# Fitting a minibinder to the loops of a DUF6438 protein

A site built from loops poses a double chemical problem: exposed backbone groups need hydrogen-bond partners to replace water, while the nonpolar side chains among them need cover. The target here, a DUF6438 domain-containing protein from Massilia, presents such a site to a 63-residue minibinder. All structures and outcomes below are computed predictions, untested by experiment.

Target sequence: MRSLSTWIFLTAALLLSACRDAGSIEQKRLKPFTDFDAFTIEQSACLFDCPAFEVKIFSDGRVRHSGPTFEHTGGSDESRIDRRGLTQIAQALRNASFDEIRDSYQEGADGCENTFTDMSTLSLSVSRGRGYRNKSVVLYTGCLGPTVPTERINTLIKDIDQVTGTGALLERRKQARQSGGGHSSTKNASTRS

Starting binder: SDPNKKLLIKIISKDGDTLTVHVYVKNKKTGEEEFIMEEEIEEKYIRESVDTLAKEIAEAQNQ

Backbone model:
Amino acid sequence: MRSLSTWIFLTAALLLSACRDAGSIEQKRLKPFTDFDAFTIEQSACLFDCPAFEVKIFSDGRVRHSGPTFEHTGGSDESRIDRRGLTQIAQALRNASFDEIRDSYQEGADGCENTFTDMSTLSLSVSRGRGYRNKSVVLYTGCLGPTVPTERINTLIKDIDQVTGTGALLERRKQARQSGGGHSSTKNASTRS
Amino acid sequence: SDPNKKLLIKIISKDGDTLTVHVYVKNKKTGEEEFIMEEEIEEKYIRESVDTLAKEIAEAQNQ
């Protein structure tokens, strides 16, 4: 019992030190945004009529739209952008200084000086693969304060949405909902009269 | 300005693009919420409206 406990402590200490050293070196490494594995933007639902969806961009140019907002349209789950589009996404990430944004802006110590309830949460993440540092940012949109980079994150999302076609897809869905209301009246008219 | 207080804004209803909200000042140390006002704000201008309210309330409390 005594020798097993001693061996466990020594082994645990060596393993923790080895893991920390290896993990710290690889966890601290950054590389250009042009070398990302994937970039993900997720927007949660809100109390009202907010879109709820995920956009994922892969390093090979695949773009996947998913989540509740896109389930009702029967639209494509995947599209593709070329090398120029990938360069534009990397540029948007650089322009936002994305690696320098804090990881969380939700409540309390995050600088939320004022709070609006029942708003969406934005989650943005870049993965860089094995041996490199990933980066994630969570922004509750009801977290308001001078140190909260809402406009910077909104600009980043807008720039990326222009490349991925997300804005156009959301606008088409919005117009389809509005036309669907009027189209329901049109469908009744098509029984014709 | 008061590091122990913040605005807490609760949505009561929505009519089109107009939000009816209740504005509170929350004491971060005690968790107590003091109701200040009911206000109508446009969803498009949430940040601008909150910034204005925060300024006006801070000025009123610093008399």

Initially, the binder's first strand pairs with the backbone of target Thr115 and Thr117, and side chains from two strands and a helix surround target Phe116. Each round makes substitutions in the working design, the best binder so far, and is judged against it.

## Round 1: p.Leu19Tyr

Problem: Is predicted binding up, down or flat after p.Leu19Tyr?

Solution: Up. On the second strand, tyrosine rests against target Phe116 as leucine does, and binder Lys14 gains a salt bridge to target Asp49. An aromatic ring may suit this aromatic neighbor better. The substitution is kept.

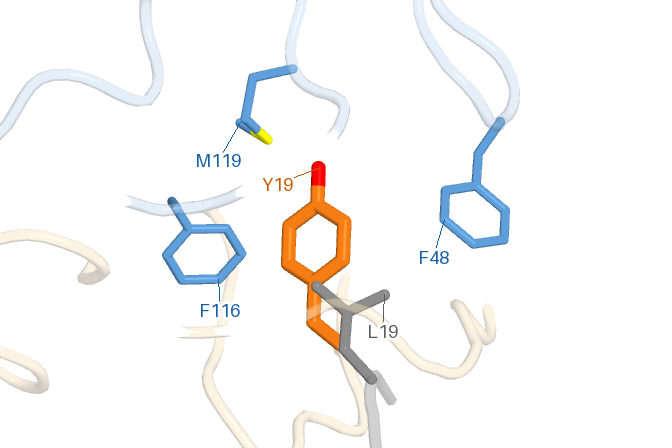
Binder p.Leu19Tyr (old side chain gray, new orange) with target Phe48, Phe116 and Met119 (blue). Here and below, any dashes link polar atoms that lie close in one sampled model; only those that persist from model to model count as bonds in the text.

## Round 2: p.Ile46Val

Problem: Would the p.Ile46Val variant lose grip on the target?

Solution: No, its predicted grip stays about the same. The shorter helix residue keeps target Phe116 but gives up Leu144, a contact that seems dispensable. The working design retains isoleucine.

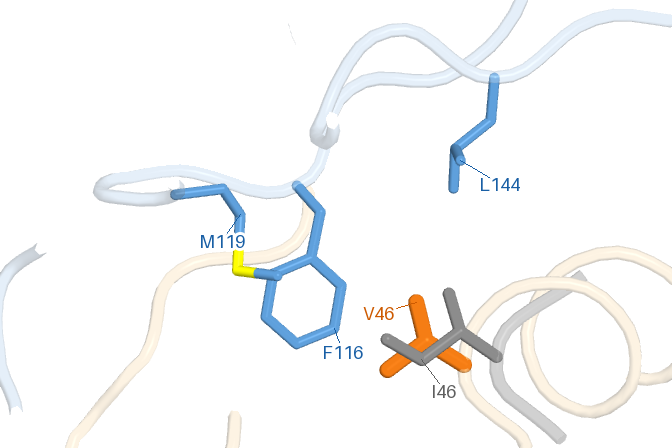
Binder p.Ile46Val with target Phe116, Met119 and Leu144.

## Round 3: p.Tyr19Val

Problem: Does p.Tyr19Val render the binder less effective?

Solution: Yes, predicted binding is far weaker. Tyrosine lies against target Phe116, whereas the variant cannot be placed reliably. Valine is probably too short to fill that space. Tyrosine stays.

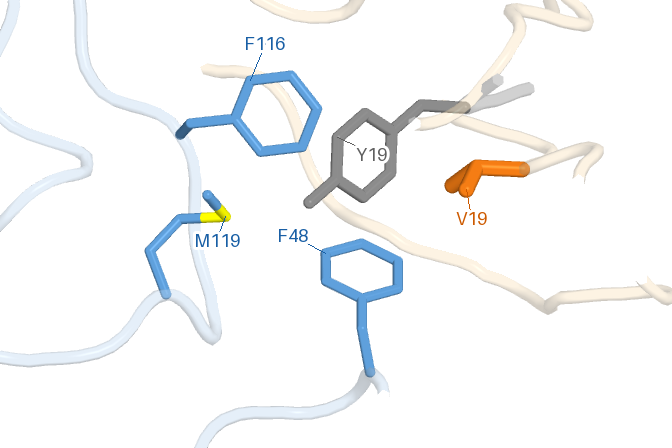
Binder p.Tyr19Val with target Phe48, Phe116 and Met119.

## Round 4: p.Val21Trp

Problem: Is p.Val21Trp bad news for binding?

Solution: Yes, the prediction is very bad news. This second-strand valine touches target Phe116, and with tryptophan no dependable complex emerges. The bulky indole may crowd out the target's ring. Valine stays.

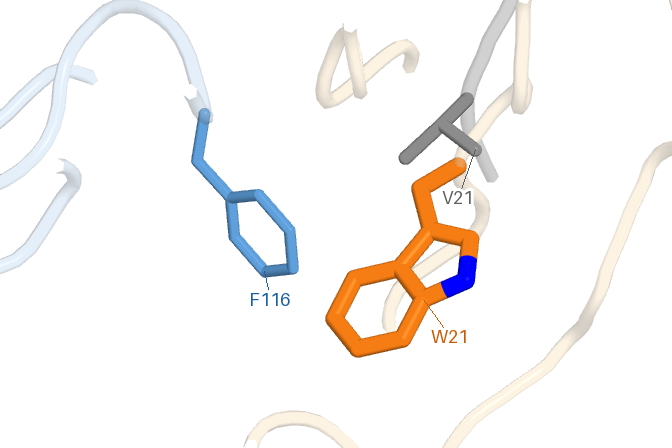
Binder p.Val21Trp with target Phe116.

## Round 5: p.Leu8Val

Problem: If I introduce p.Leu8Val, does binding go down?

Solution: No, it is predicted to go up. Leucine leans on target Thr115, while valine only grazes Thr115 and Thr117. Nearby, binder Lys6 gains a hydrogen bond to the backbone of target Cys112 and contact with Glu113 and Asn114. Beta-branched valine favors strands and may steady this one. It joins the working design.

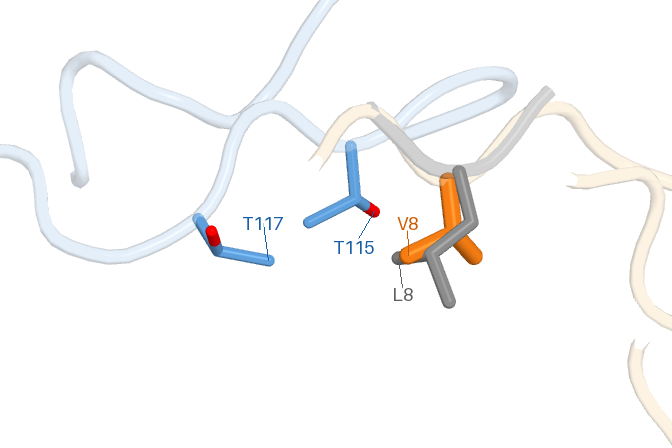
Binder p.Leu8Val with target Thr115 and Thr117.

## Round 6: p.Leu7Asn

Problem: True or false: p.Leu7Asn makes a weaker binder.

Solution: True, it is modelled as weaker. Asparagine still contacts target Asn114 and Thr115 and adds backbone pairing with Glu113, but binder Lys6 loses its recently gained contacts. An added hydrogen bond need not be a net gain. Leucine stays.

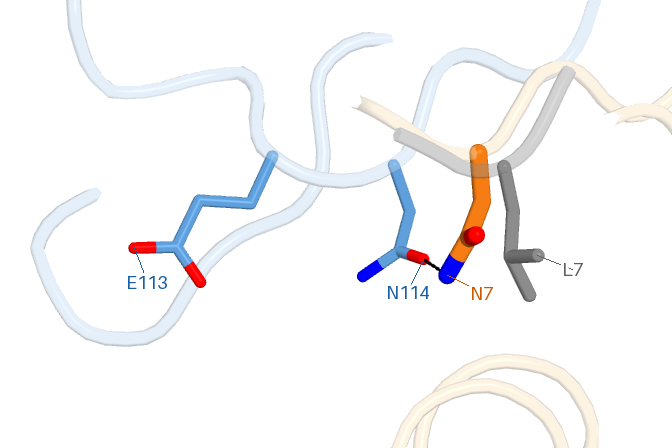
Binder p.Leu7Asn with target Glu113 and Asn114.

## Round 7: p.Leu7Asn/p.Val8Met/p.Ile9Pro/p.Ile46Leu

Problem: Is binding up, down or flat after these four substitutions?

Solution: Predicted binding is far down, with no credible bound arrangement. Binder Ile9 pairs with the backbone of target Thr115 and Thr117, and proline lacks the amide hydrogen that such pairing uses. It is a plausible cause, though not tested alone. The set is dropped.

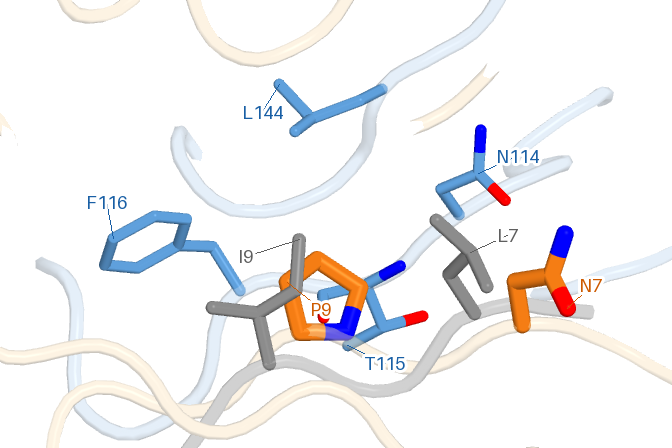
Binder p.Ile9Pro and p.Leu7Asn, laid onto the earlier design's pose, with target Asn114, Thr115, Phe116 and Leu144.

## Round 8: p.Lys6Met/p.Ile9Val/p.Ile11Pro/p.Arg47Gln

Problem: If this variant were made, would it lose grip?

Solution: No, its grip is expected to tighten greatly. Binder Met6 gives up lysine's hydrogen bonds but still lies along target Glu113 and Asn114, and binder Val9 preserves the strand pairing. Binder Pro11 keeps isoleucine's contacts with target Phe48 and Phe116 and adds Thr117. On the helix, Gln47 settles against target Leu144, whereas arginine only skims Thr150 and Glu151. Binder Tyr19 also reaches target Met119.

Proline's rigid ring may shape the strand to fit, but this round cannot divide the credit. All four are carried forward.

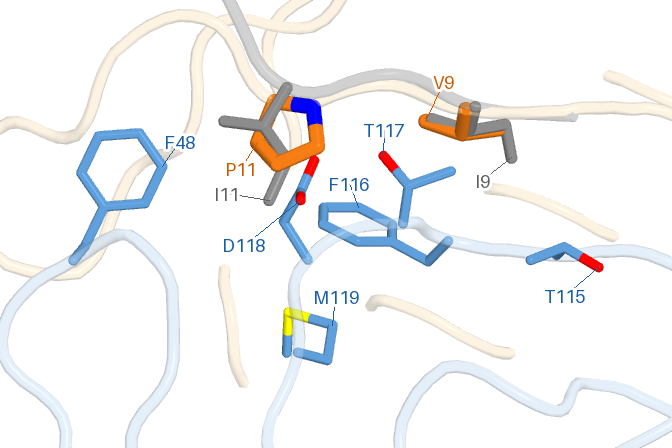
Binder p.Ile11Pro and p.Ile9Val with target Phe48 and Thr115 through Met119.

## Round 9: p.Val21Tyr

Problem: Does p.Val21Tyr make binding less effective?

Solution: Yes, far less effective in the prediction. Despite its size, tyrosine makes less contact with target Phe116 than valine. Binder Tyr19 loses target Met119, and binder Ile46 loses target Leu144. As with tryptophan, there seems to be no room for a ring. Valine stays.

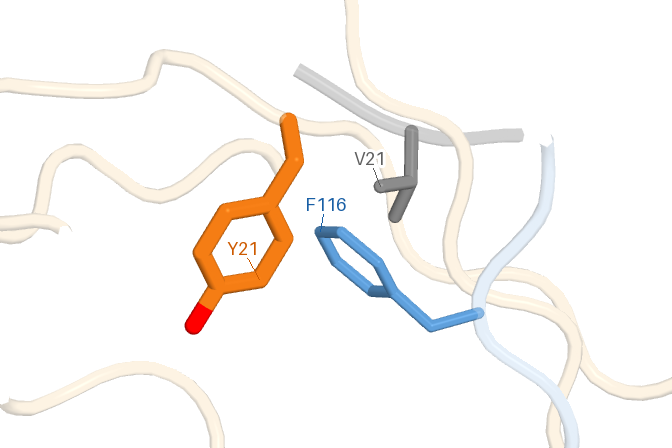
Binder p.Val21Tyr with target Phe116.

## Round 10: p.Met6Leu/p.Pro11Ile/p.Tyr19Leu/p.Gln61Val

Problem: Is this combination bad news for binding?

Solution: Yes, predicted binding falls steeply, and the binder's placement becomes uncertain. Binder Pro11 and Tyr19 both cover target Phe48 and Phe116, so replacing them probably matters more than replacing binder Gln61, which has no lasting target contact. None is kept.

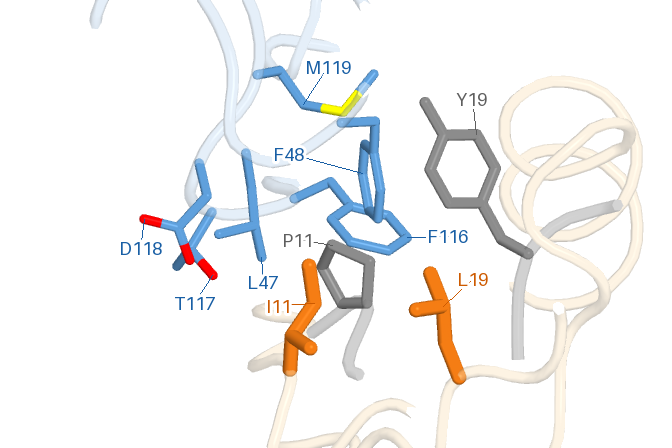
Binder p.Pro11Ile and p.Tyr19Leu with target Leu47, Phe48 and Phe116 through Met119.

## Round 11: p.Val9Thr

Problem: If I introduce p.Val9Thr, does binding drop?

Solution: No, predicted binding holds roughly steady. Threonine, shaped like valine, maintains the pairing with target Thr115 and Thr117 and the contact with Phe116. Binder Lys10 gains contact with target Thr117, without evident benefit. The working design retains valine.

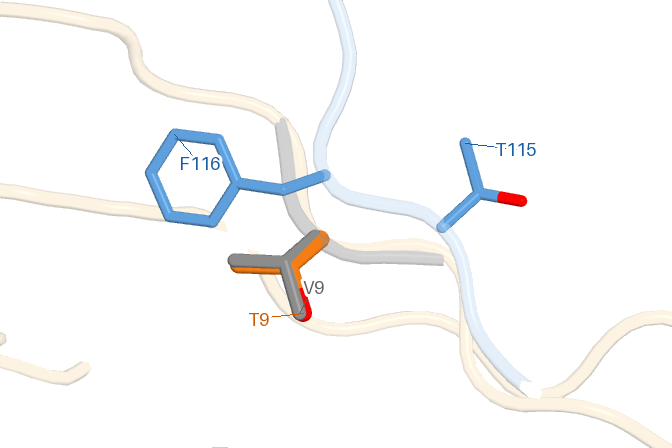
Binder p.Val9Thr with target Thr115 and Phe116.

## Round 12: p.Pro11Arg

Problem: True or false: p.Pro11Arg weakens binding.

Solution: True, computed binding is far weaker. Arginine keeps target Phe48 and Phe116, reaches Met119 and hydrogen-bonds to the Asp118 backbone. However, it loses target Thr117, and binder Tyr19 loses target Met119. A long, flexible chain may compete with the tyrosine for space. Proline stays.

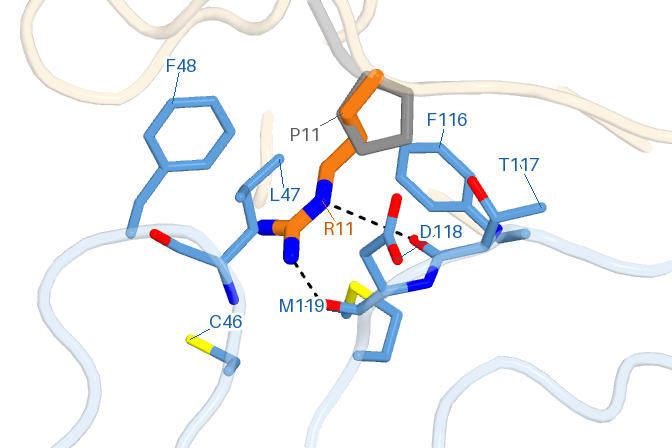
Binder p.Pro11Arg with target Cys46 through Phe48 and Phe116 through Met119.

## Round 13: p.Met6His/p.Val8Tyr/p.Gln47Arg/p.Val50Ser

Problem: Up, down or flat: where does this set take binding?

Solution: Far down, by prediction. Binder His6 hydrogen-bonds to target Glu113, and binder Tyr8 meets target Thr115. But helix positions 47 and 50 now only brush target Leu144, and binder positions 6, 7 and 50 all loosen their hold on target Asn114. Lost packing may outweigh the gains, though no single cause is isolated. The set is dropped.

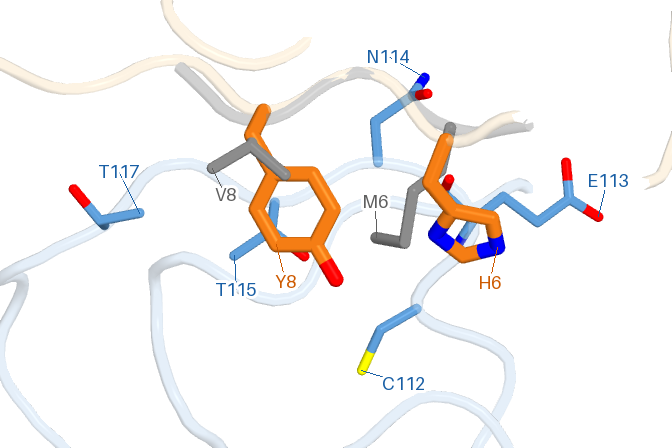
Binder p.Met6His and p.Val8Tyr with target Cys112 through Thr115 and Thr117.

## Round 14: p.Pro11Phe

Problem: Would the p.Pro11Phe variant lose grip?

Solution: Yes, its modelled grip loosens greatly. Phenylalanine keeps target Phe48 but trades Phe116 and Thr117 for target Leu47 and Met119. The binder shifts, and its Tyr19 loses target Met119. The large ring apparently cannot sit where proline does. Proline stays.

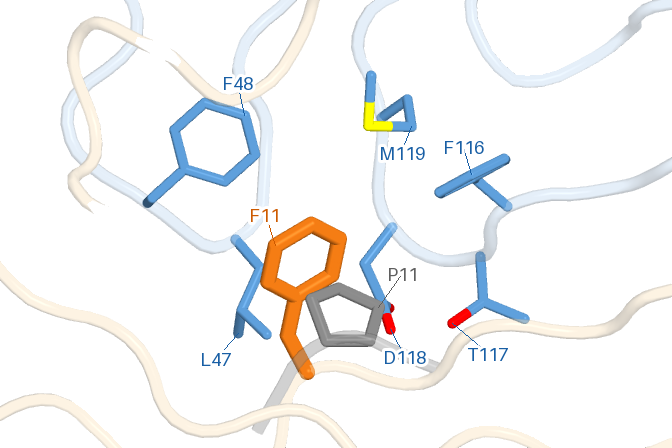
Binder p.Pro11Phe with target Leu47, Phe48 and Phe116 through Met119.

## Round 15: p.Leu7Met/p.Lys14Arg/p.Tyr19His/p.Gln47His

Problem: Do these substitutions render the binder less effective?

Solution: Yes, it is predicted to be far less effective. Binder Met7 preserves leucine's contacts, but Arg14 loses the salt bridge to target Asp49. Binder His19 keeps only target Phe48, and binder His47 leaves target Leu144. The whole binder moves, and blame cannot be assigned to one change. None is kept.

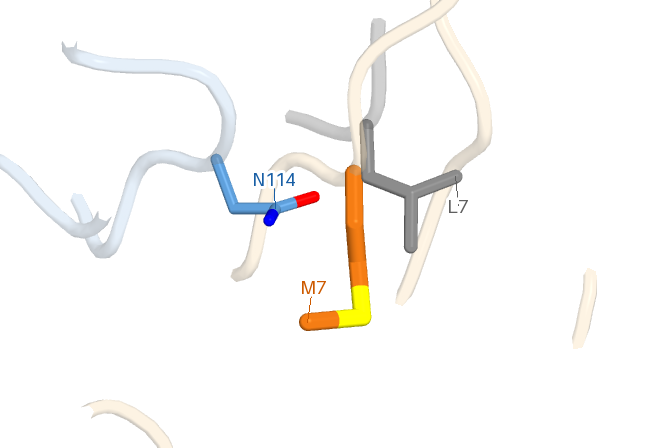
Binder p.Leu7Met with target Asn114.

## Round 16: p.Leu7Tyr

Problem: Is p.Leu7Tyr bad news for binding?

Solution: No, the prediction is neither good nor bad. Like leucine, tyrosine rests on target Asn114 and hydrogen-bonds through its backbone to Asn114 and Thr115. Both offer a broad nonpolar surface, which may be what asparagine lacks. Leucine stays.

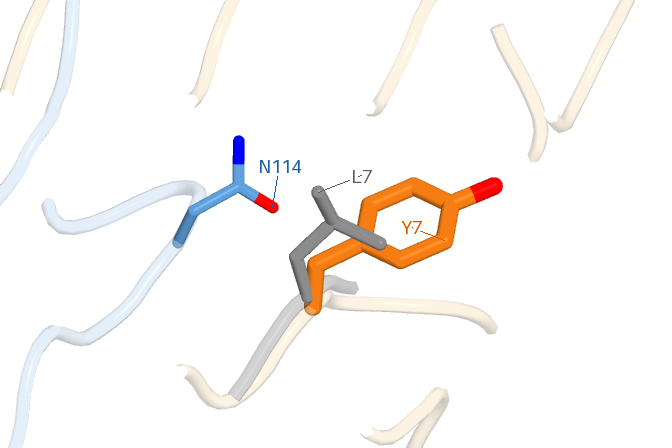
Binder p.Leu7Tyr with target Asn114.

## Round 17: p.Leu7Phe/p.Lys10Asn/p.Tyr19Ala/p.Gln47Lys

Problem: If I introduce these together, does binding go down?

Solution: Yes, computed binding drops sharply. Binder Asn10 gains a hydrogen bond to target Thr117, but binder Ala19 loses target Phe116 and Met119, and binder Lys47 hardly reaches target Leu144. The binder shifts, and its Pro11 leaves target Phe48. Removing tyrosine's ring probably contributes, as round 3 suggests. The set is dropped.

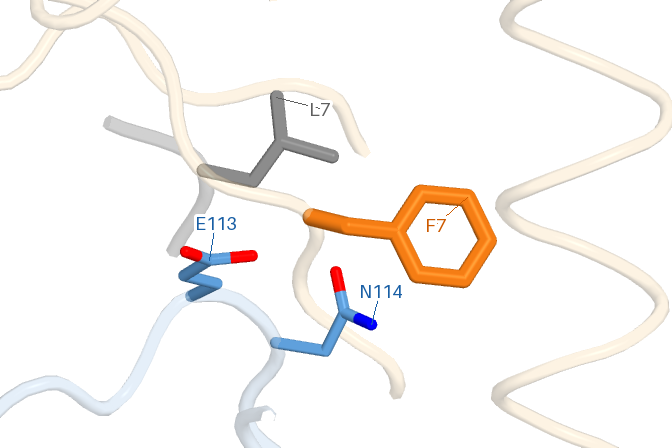
Binder p.Leu7Phe with target Glu113 and Asn114.

## Round 18: p.Met6Lys/p.Pro11Ile/p.Tyr19Leu/p.Lys55Asn

Problem: True or false: this combination makes a weaker binder.

Solution: True, it is predicted to be far weaker. Binder Lys6 hydrogen-bonds to target Thr115, but binder Ile11 loses target Thr117, and binder Leu19 loses target Phe48 and Met119. Binder position 55 makes no stable contact either way. Thinner packing is the likely explanation. None is kept.

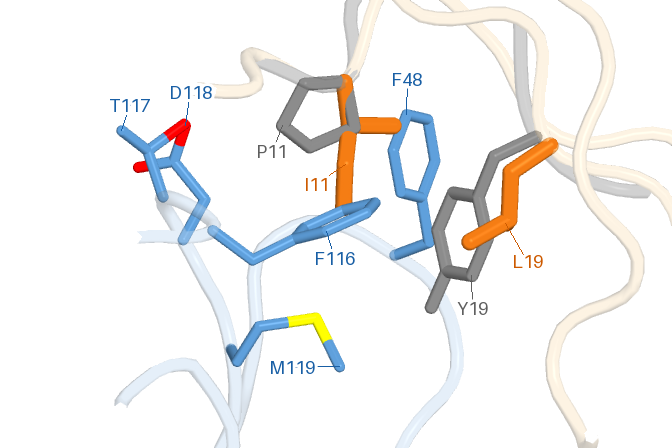
Binder p.Pro11Ile and p.Tyr19Leu with target Phe48 and Phe116 through Met119.

## What this target wants from a binder

The best design of the series comes from round 8 and is predicted to bind far better than the start, with a confidently modelled interface. It carries p.Lys6Met/p.Leu8Val/p.Ile9Val/p.Ile11Pro/p.Leu19Tyr/p.Arg47Gln.

Final binder: SDPNKMLVVKPISKDGDTYTVHVYVKNKKTGEEEFIMEEEIEEKYIQESVDTLAKEIAEAQNQ

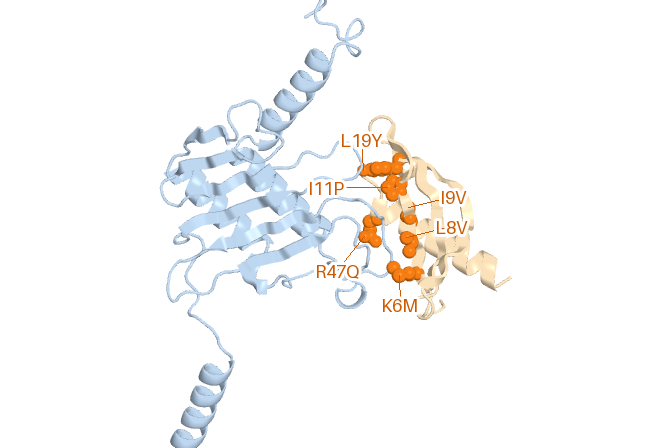
The final complex, with the target pale blue, the binder pale orange and side chains that differ from the start as orange spheres.

The predictions favor a binder strand whose positions 7 and 9 pair with the backbone of target Thr115 and Thr117. Leucine or tyrosine suits position 7, valine suits 8, and valine or threonine suits 9.

Around target Phe48, Phe116 and Met119, they favor binder side chains of complementary size: compact proline at 11, large aromatic tyrosine at 19 and small valine at 21. On the helix, Ile46, Gln47 and Val50 cover target Leu144, although valine is tolerated at 46. Binder Met6 lies along target Glu113 and Asn114, and binder Lys14 pairs with target Asp49. Positions 6, 14, 47 and 50 change only in groups, so their preferences are less certain.

The predictions disfavor bulky side chains at binder positions 11 and 21, smaller ones at 19, asparagine at 7 and, probably, proline at 9. Extra hydrogen bonds do not appear to repay lost packing around the target's two phenylalanines.